Side-chain replacements in an antibody Fv against an Alienimonas californiensis helix-turn-helix domain protein

Target, the helix-turn-helix domain protein: MLSPFPPVESNDPFRVLLTPREAADVLGISERKLRDVTVPHGNLPRVMVGRCVRYRPAALEAWAAGREEAAAGDD

Starting Fv, with heavy (HC) and light (LC) chains each numbered sequentially: VH: QVQLQQSGAELVRPGTSVKISCKASGYDFTDNPIGWVKQRPGHGLEWIGDIFADGAYINYNEKFKGKATLTADTSSSTAYMQLSSLTSEDSAVYFCATPHDDTLYWGQGTTLTVSS VL: DIQMTQSSSSFSVSLGDRTTITCKASEDVGTWLAWFQQKPGNAPRLLISGASRLQTGVPSRFSGSGSGKDYTLSITSLQTEDVATYYCQQSFGSTVTFGGGTKLEIK

The two are predicted to dock like this:
């Protein structure tokens, strides 16, 4: 596993969407930082469920993979 | 205590539609999605889709788009699955399920028999 | 879609034996892997979540392991109540998929 972000364990096998707290835990960042990197402020995709922001596990993995390449020499 | 109570067994003819209900109790219905699963003898378990209880988000297995329609009524804490254009392939037991308190709660199952 | 393959459809095993059920994912699913037990006439029962986290009330003779694409459910000292069909399931992707199931029978 080359990702710096450990997966989040879940008891919910039907939950394909993560809460902001769960997503932040997967990425190893704060919820505030998560908001800053999420659309429209950044490029991490979100899913709106009513007023609530949710995240797909696969989107977090794809974002983290792209960040590894983009983070080379970046602020 | 979390409970999911499904509607009773259905015996229907091909080409008709059926609506299966899943009434939730013991938790805030809007806190968790309801997932739906099909089980035919010899075919194991197939995920049909899930719906957030207010209907704001529905995720379908592509195989079931056009066959299944998921809805929910927050005032009655009930999720529904409508199956259309029924064939013998739709004869199965259908389960609803919801996560709560780090585990998964299931309805008792609804047996659908499509017979000509 | 991520396909989940359980290569054995059934095993015949003796009481008290150790048995292992395998599951292969077509893509890396990390720890988004669950194991279910189902007896005829009943809804499935969640045994293991997060690839290895044993659910409350599940006997300690059950354990889960694996990562990436290859996952294993182990039962040490098989009991009569363990006769059931076992399914793996992934929830990493945008869809949920199950393995085809592995039926345990007692010889």
């Amino acid at each position: 596993m080359l990702s710096p972000f450990p997966p989040v364990e879940s008891n919910d096998p039907f939950r394909v969407l993560l809460t902001p707290r769960e997503a932040a835990d997967v990425l190893g960042i704060s919820e505030r930082k998560l908001r800053d990197v999420t659309v429209p402020h950044g490029n991490l995709p979100r899913v709106m469920v009513g007023r609530c922001v949710r995240y797909r596990p696969a989107a977090l993995e794809a974002w983290a993979a792209g960040r590894e390449e983009a983070a080379a020499g970046d602020d | 205590q979390v409970q999911l109570q499904q509607s009773g067994a259905e015996l229907v003819r091909p080409g008709t539609s059926v609506k299966i209900s899943c009434k939730a109790s013991g938790y805030d219905f809007t806190d968790n999605p309801i997932g739906w699963v099909k089980q035919r003898p010899g075919h194991g378990l197939e995920w049909i889709g899930d719906i957030f209880a207010d209907g704001a988000y529905i995720n379908y297995n592509e195989k079931f788009k056009g066959k299944a329609t998921l809805t929910a009524d927050t005032s009655s804490s009930t999720a529904y699955m409508q199956l259309s254009s029924l064939t013998s392939e739709d004869s199965a037991v259908y389960f609803c399920a919801t996560p709560h308190d780090d585990t998964l709660y299931w309805g008792q199952g609804t047996t659908l028999t499509v017979s000509s | 879609d991520i396909q989940m393959t359980q290569s054995s459809s059934s095993f015949s095993v003796s009481l008290g034996d150790r048995t292992t059920i395998t599951c292969k994912a077509s893509e890396d699913v990390g720890t988004w892997l669950a194991w279910f037990q189902q007896k005829p006439g009943n809804a499935p029962r969640l045994l293991i979540s997060g690839a290895s986290r044993l659910q409350t009330g599940v006997p300690s003779r059950f354990s889960g392991s694996g990562s990436g694409k290859d996952y294993t459910l182990s039962i040490t000292s098989l009991q009569t109540e363990d006769v059931a069909t076992y399914y793996c399931q992934q929830s990493f992707g945008s869809t949920v998929t199950f393995g085809g199931g592995t039926k345990l029978e007692i010889k």

All structures and outcomes below were computed, and no binding was measured.

1. The starting design received HC Pro33Asp, HC Pro99Thr, HC Asp102His and LC Ser94Trp. HC Pro99 had packed against target Asp12 and LC Ser94 against target Arg56; the other two had no steady contact. Predicted affinity was higher, and this variant became the reference, the design to build on and compare with. HC Thr99 and LC Trp94 kept those partners, HC Asp33 formed a salt bridge with target Arg15, and HC His102 hydrogen-bonded to the backbone of target Glu9. Better charge matching may have outweighed some lost CDR-H2 packing.

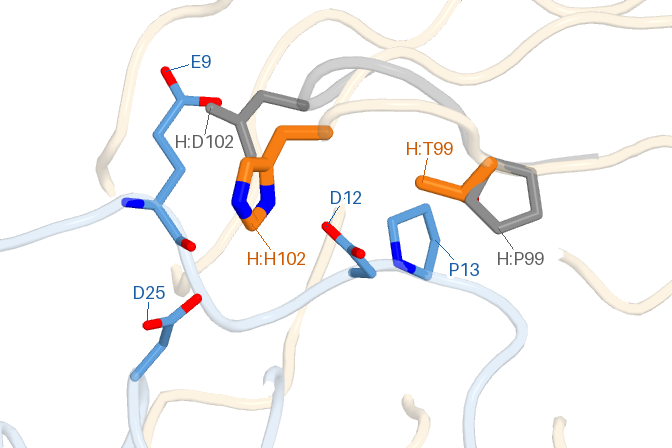
HC Asp102His and Pro99Thr near target Glu9, Asp12, Pro13 and Asp25, with old side chains gray, new ones orange and target residues blue. These views use one predicted model apiece and draw its polar contacts as dashes; the description keeps to bonds found in a majority of the models.

2. LC Thr31Leu, Ser49Leu, Ser91Glu and Gly93Glu were combined. LC Thr31 had hydrogen-bonded to target Asn11, which LC Ser49 grazed. In CDR-L3, Ser91 had lightly touched target residues 12–16 and Pro57, and Gly93 target Val16 and Arg56. Predicted affinity was far lower, and no reliable pose emerged. Leucine cannot form a side-chain hydrogen bond, and LC Glu91 may have been repelled by target Asp12.

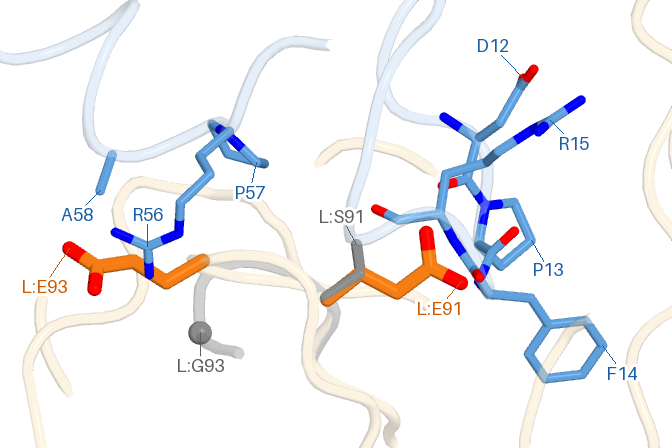
LC Ser91Glu and Gly93Glu beside target Asp12–Arg15 and Arg56–Ala58.

3. HC Gly55Ser in CDR-H2 and LC Gly30Ser in CDR-L1 replaced two glycines without steady target contacts. Predicted affinity was essentially unchanged, so the reference stayed. HC Ser55 brushed target Val49, LC Ser30 packed against target Glu61, and HC Phe52 regained target Leu17. The added contacts brought no evident net benefit.

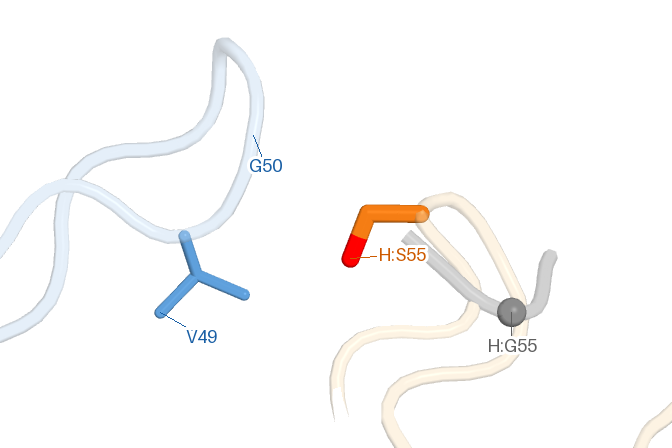
HC Gly55Ser near target Val49 and Gly50.

4. HC Asn32Ser in CDR-H1 was paired with LC Gly93Ala. The asparagine had grazed target Arg15, and the glycine target Val16 and Arg56. The pair gave lower predicted affinity and was dropped. HC Ser32 had no steady contact, and LC Ala93 reached only Val16. Such small losses explained little, though glycine's backbone freedom may have suited CDR-L3.

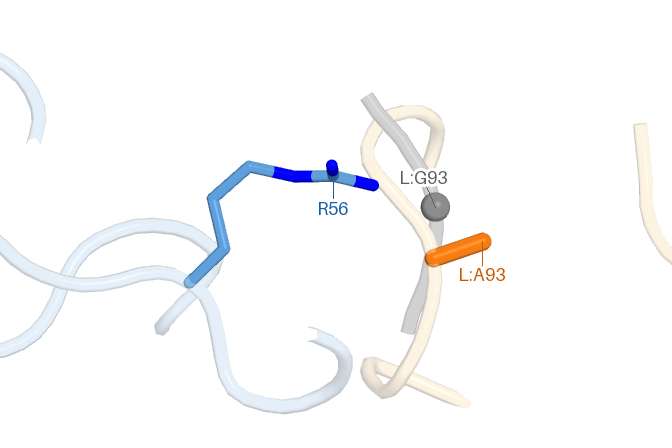
LC Gly93Ala near target Arg56.

5. HC Thr99Ser and LC Ser91Arg altered the two CDR3 loops, where the threonine had packed against target Asp12 and the serine lay lightly along target residues 12–16. Predicted affinity held about level, and neither was kept. HC Ser99 preserved the packing, while LC Arg91 hydrogen-bonded to the backbone of target Asp12 and Arg15. A long, positive side chain could apparently be accommodated here.

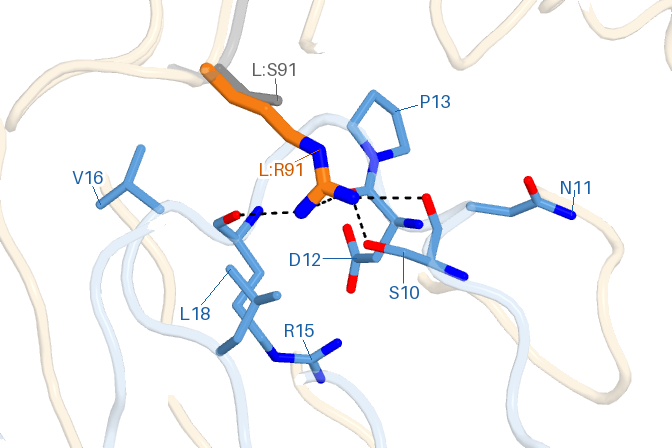
LC Ser91Arg among target Ser10–Pro13, Arg15, Val16 and Leu18.

6. HC Gly55Ser was tried with LC Gln55Lys in CDR-L2; neither old residue had a steady target contact. The variant had higher predicted affinity and became the reference. HC Ser55 grazed target Val49, HC Phe52 regained target Leu17, and HC Asp54 formed a salt bridge with target Arg54. That bridge, absent in step 3, may have helped. LC Lys55 made no steady contact, so any contribution was probably indirect.

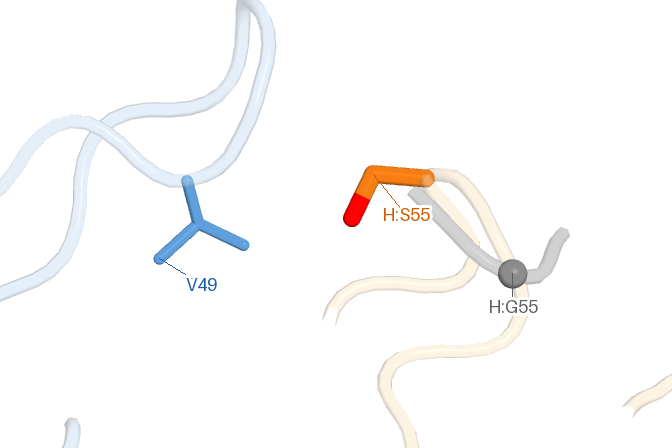
HC Gly55Ser beside target Val49.

7. HC Ser55Val and HC Leu104Met replaced a serine skimming target Val49 and a CDR-H3 leucine packed against target Phe14. Predicted affinity came out lower, and the reference was retained. Yet HC Val55 packed against Val49, and HC Met104 against both Pro13 and Phe14. The contacts did not explain the loss, although branched valine can strain a turn and flexible methionine costs more to immobilize.

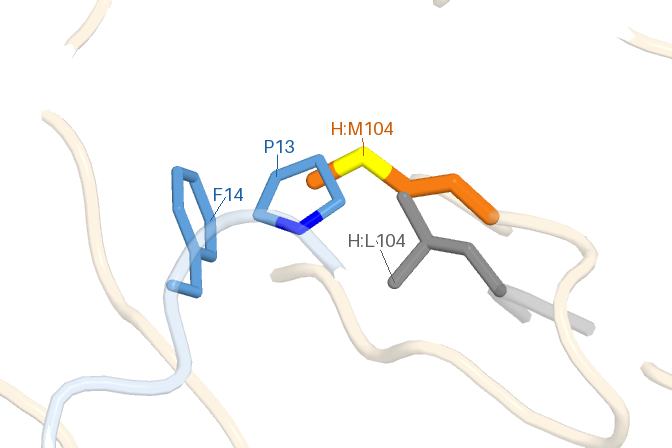
HC Leu104Met beside target Pro13 and Phe14.

8. HC Asp33Gly was combined with LC Phe92Ile. The aspartate had formed a salt bridge with target Arg15, and the CDR-L3 phenylalanine had covered target Pro57, Ala58 and Glu61. Predicted affinity was much lower, with no dependable pose. Losing the charge pair, the flat ring against that helix, or both could have been responsible.

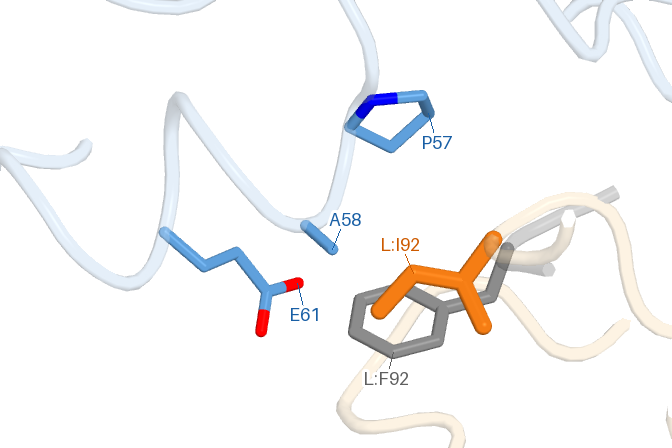
LC Phe92Ile near target Pro57, Ala58 and Glu61.

9. HC Asn32Gln and LC Trp32Ala came next. The asparagine had only grazed target Arg15, whereas the CDR-L1 tryptophan had packed against target Asn11, Leu18, Val26 and Pro57 and hydrogen-bonded to Glu61. The variant's predicted affinity was far lower, and it could not be placed with confidence. Removal of the broad indole ring was the likelier cause, since alanine cannot span that surface.

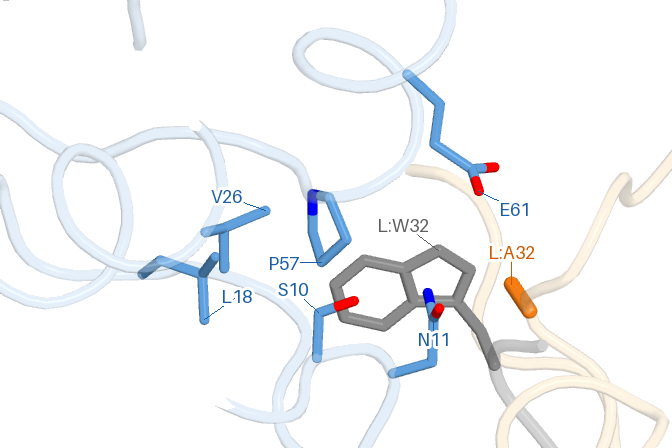
LC Trp32Ala with target Ser10, Asn11, Leu18, Val26, Pro57 and Glu61.

10. LC Trp32Gln, Ser49Asn, Gln89Arg and Ser91Arg were made together. Besides the tryptophan's broad contacts, LC Gln89 had packed against target Pro13, and the serines had lightly touched the target loop around it. The result was much lower predicted affinity. LC Gln32 kept only target Pro57 and Glu61. Both arginines formed salt bridges with target Asp12, but the pose shifted, and HC Asp54 and Thr99 lost contacts. New charge pairs apparently could not compensate for the disrupted fit.

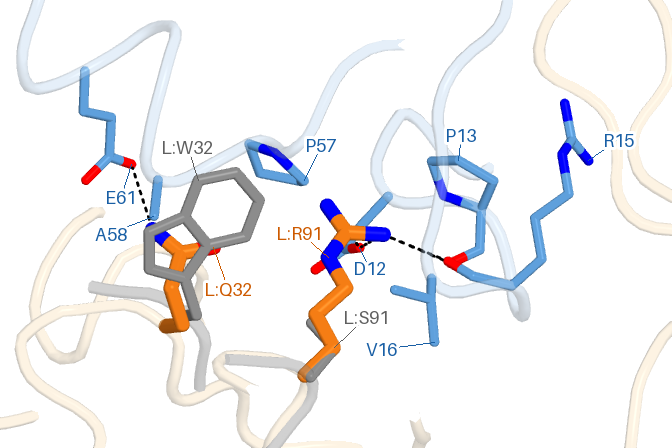
LC Trp32Gln and Ser91Arg near target Asp12, Pro13, Arg15, Val16, Pro57, Ala58 and Glu61.

11. HC Phe52Tyr accompanied LC Thr31Ser. The CDR-H2 phenylalanine had packed against target Leu17, Val49 and Arg54, and the threonine had hydrogen-bonded to target Asn11. Though conservative, the replacements left predicted affinity lower and were discarded. HC Tyr52 retained only Arg54, and LC Ser31 lost the hydrogen bonds. The added hydroxyl may have suited the nonpolar patch poorly, while threonine's methyl may have helped orient its bonding group.

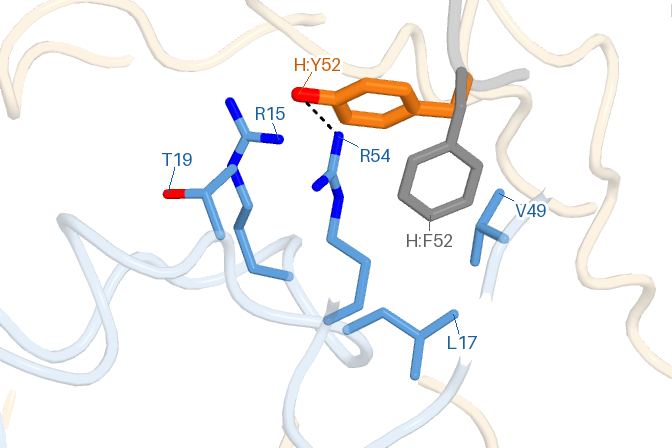
HC Phe52Tyr among target Arg15, Leu17, Thr19, Val49 and Arg54.

12. HC Asp54Leu and LC Ser91Asp replaced the salt-bridge partner of target Arg54 and the serine beside target Asp12. Predicted affinity was far lower, and the model found no convincing pose. Leucine could not pair with arginine, and, as in step 2, an acid at LC 91 may have been repelled by Asp12.

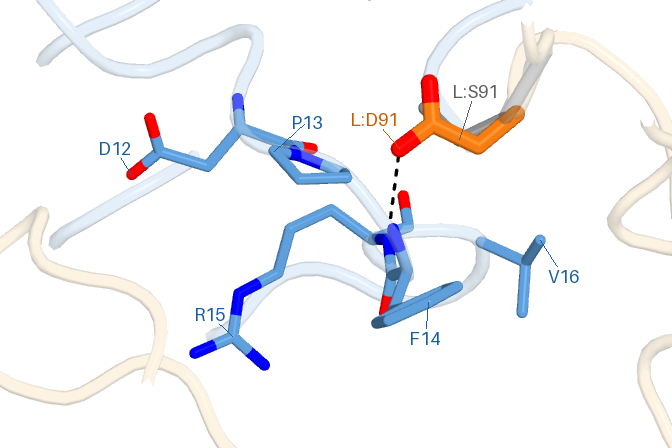
LC Ser91Asp beside target Asp12–Val16.

13. HC His102Arg was joined by LC Arg53Asn, Gly93Ser and Trp94Asp. The histidine had contacted target Ser10 and Asp12, and the CDR-L2 arginine target Val8, Glu9 and Asn11. The glycine had grazed target Val16 and Arg56, and the tryptophan had packed against Arg56. Together they gave much lower predicted affinity. HC Arg102 paired with target Asp25 but approached the like-charged Arg21, and LC Asp94 paired with Arg56. LC Asn53 and Ser93 made only faint contacts. Repulsion and lost packing, including that of LC Val96 on target Phe14, probably outweighed the new salt bridges.

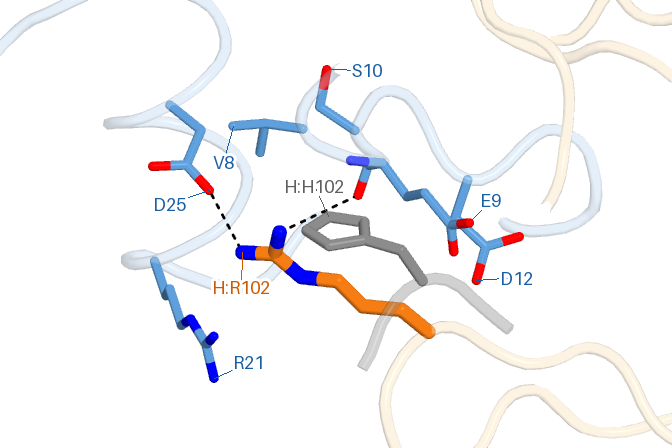
HC His102Arg near target Val8–Ser10, Asp12, Arg21 and Asp25.

14. HC Phe52Val and LC Trp32Lys exchanged the rings resting on the target's Leu17–Val49 and Leu18–Val26–Pro57 patches. Far lower affinity was predicted, without a trustworthy pose. Valine was probably too short for the first patch, and lysine too narrow and polar for the second.

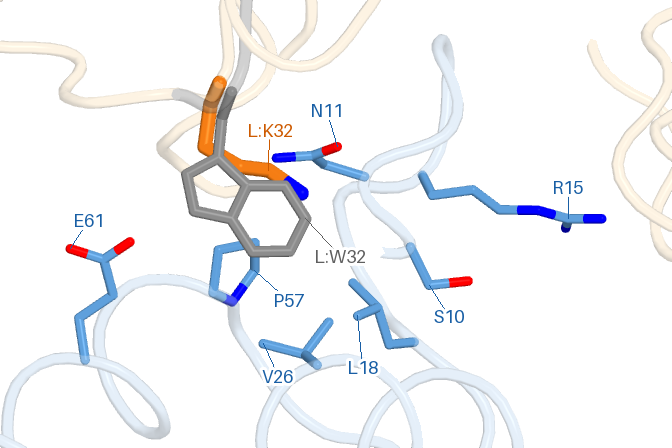
LC Trp32Lys with target Ser10, Asn11, Arg15, Leu18, Val26, Pro57 and Glu61.

15. HC Tyr57Arg, Asn59Leu, Thr99Pro and Leu104Tyr were combined. In that order, the old residues had packed against target Val49, grazed Val16 and Leu17, contacted Asp12 and Arg15, and packed against Phe14. Predicted affinity was again far lower, and no pose was reliable. Tyrosine may have crowded Phe14, or arginine met repulsion from nearby target arginines. Proline had been accommodated at HC 99 in the starting design.

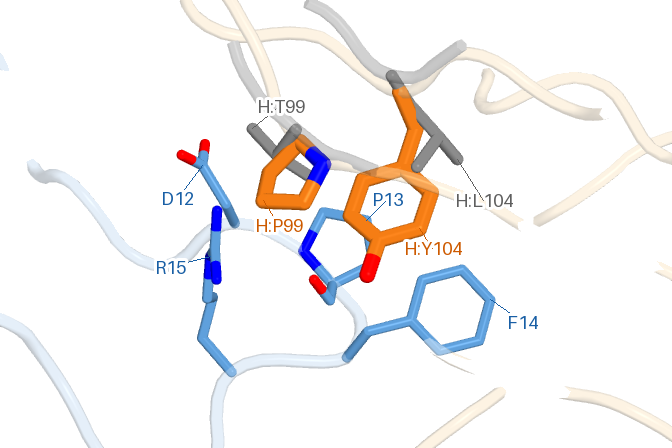
HC Leu104Tyr and Thr99Pro beside target Asp12–Arg15.

16. HC Phe52Asp and LC Gly50Asp replaced the ring on target Leu17, Val49 and Arg54 and a CDR-L2 glycine skimming target Asn11. This pair had much lower predicted affinity and no credible pose. Aspartate was presumably a poor cover for the nonpolar patch, even with Arg54 nearby, and LC 50 may have lacked room for a side chain.

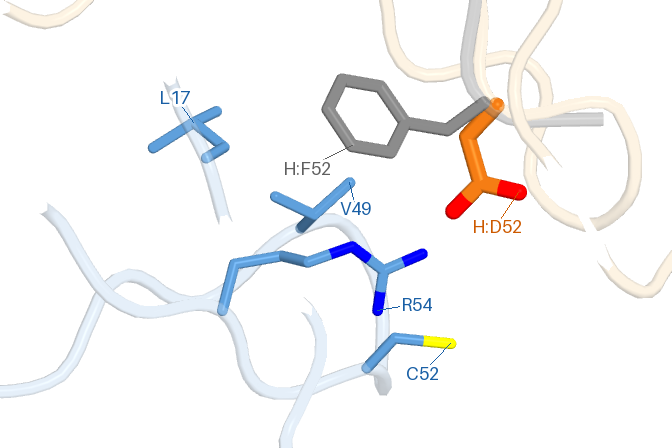
HC Phe52Asp near target Leu17, Val49, Cys52 and Arg54.

17. HC Ala97Val was paired with LC Arg53Asn. The alanine, at the base of CDR-H3, had only just reached target Phe14; the arginine had packed against target Val8 and Glu9 and hydrogen-bonded to Glu9 and Asn11. Predicted affinity was higher, and both were kept. HC Val97 packed against Phe14, LC Asn53 retained only packing on Glu9, and HC His102 gained a hydrogen bond to target Asp25. Valine plausibly filled spare room around Phe14, although its effect was not isolated.

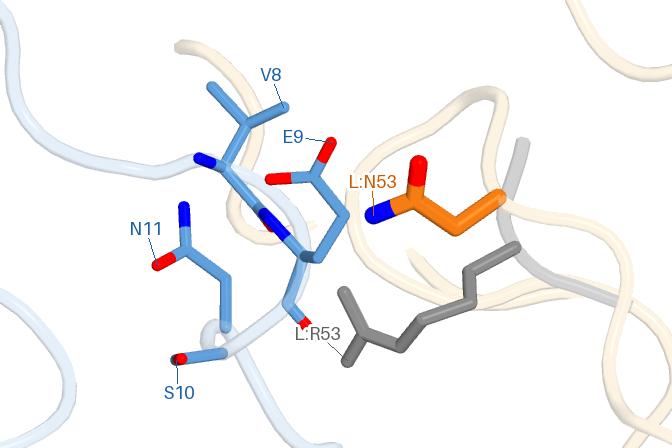
LC Arg53Asn beside target Val8–Asn11.

The step 17 variant was the best overall, carrying the replacements from steps 1, 6 and 17. Its predicted affinity was far higher than that of the starting design, and its interface was modelled with moderate confidence.

Final design: VH: QVQLQQSGAELVRPGTSVKISCKASGYDFTDNDIGWVKQRPGHGLEWIGDIFADSAYINYNEKFKGKATLTADTSSSTAYMQLSSLTSEDSAVYFCVTTHDHTLYWGQGTTLTVSS VL: DIQMTQSSSSFSVSLGDRTTITCKASEDVGTWLAWFQQKPGNAPRLLISGASNLKTGVPSRFSGSGSGKDYTLSITSLQTEDVATYYCQQSFGWTVTFGGGTKLEIK

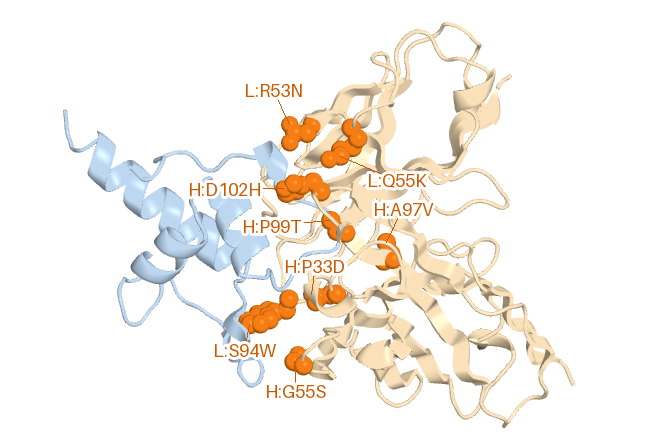
The final complex, with the target pale blue, the binder pale orange and side chains differing from the start as orange spheres.

Because every step combined replacements, individual preferences remain inferences. The predictions favor a snug, nonpolar pocket for target Pro13 and Phe14, lined by HC Val37, Trp47, Val97, Leu104 and Trp106 and LC Phe36, Val96 and Phe98. They favor aromatic rings around it: LC Trp32 on target Leu18, Val26 and Pro57, LC Phe92 on the Pro57–Glu61 helix, and HC Phe52 on target Leu17 and Val49. Polar positions appear best served by an acid at HC 33 facing target Arg15 and Arg54, histidine at HC 102 between target Asp12 and Asp25, and threonine at LC 31 for target Asn11. The predictions argue against replacing those rings, placing an acid at LC 91, enlarging LC Gly93 or HC Leu104, and trading close packing for extra salt bridges.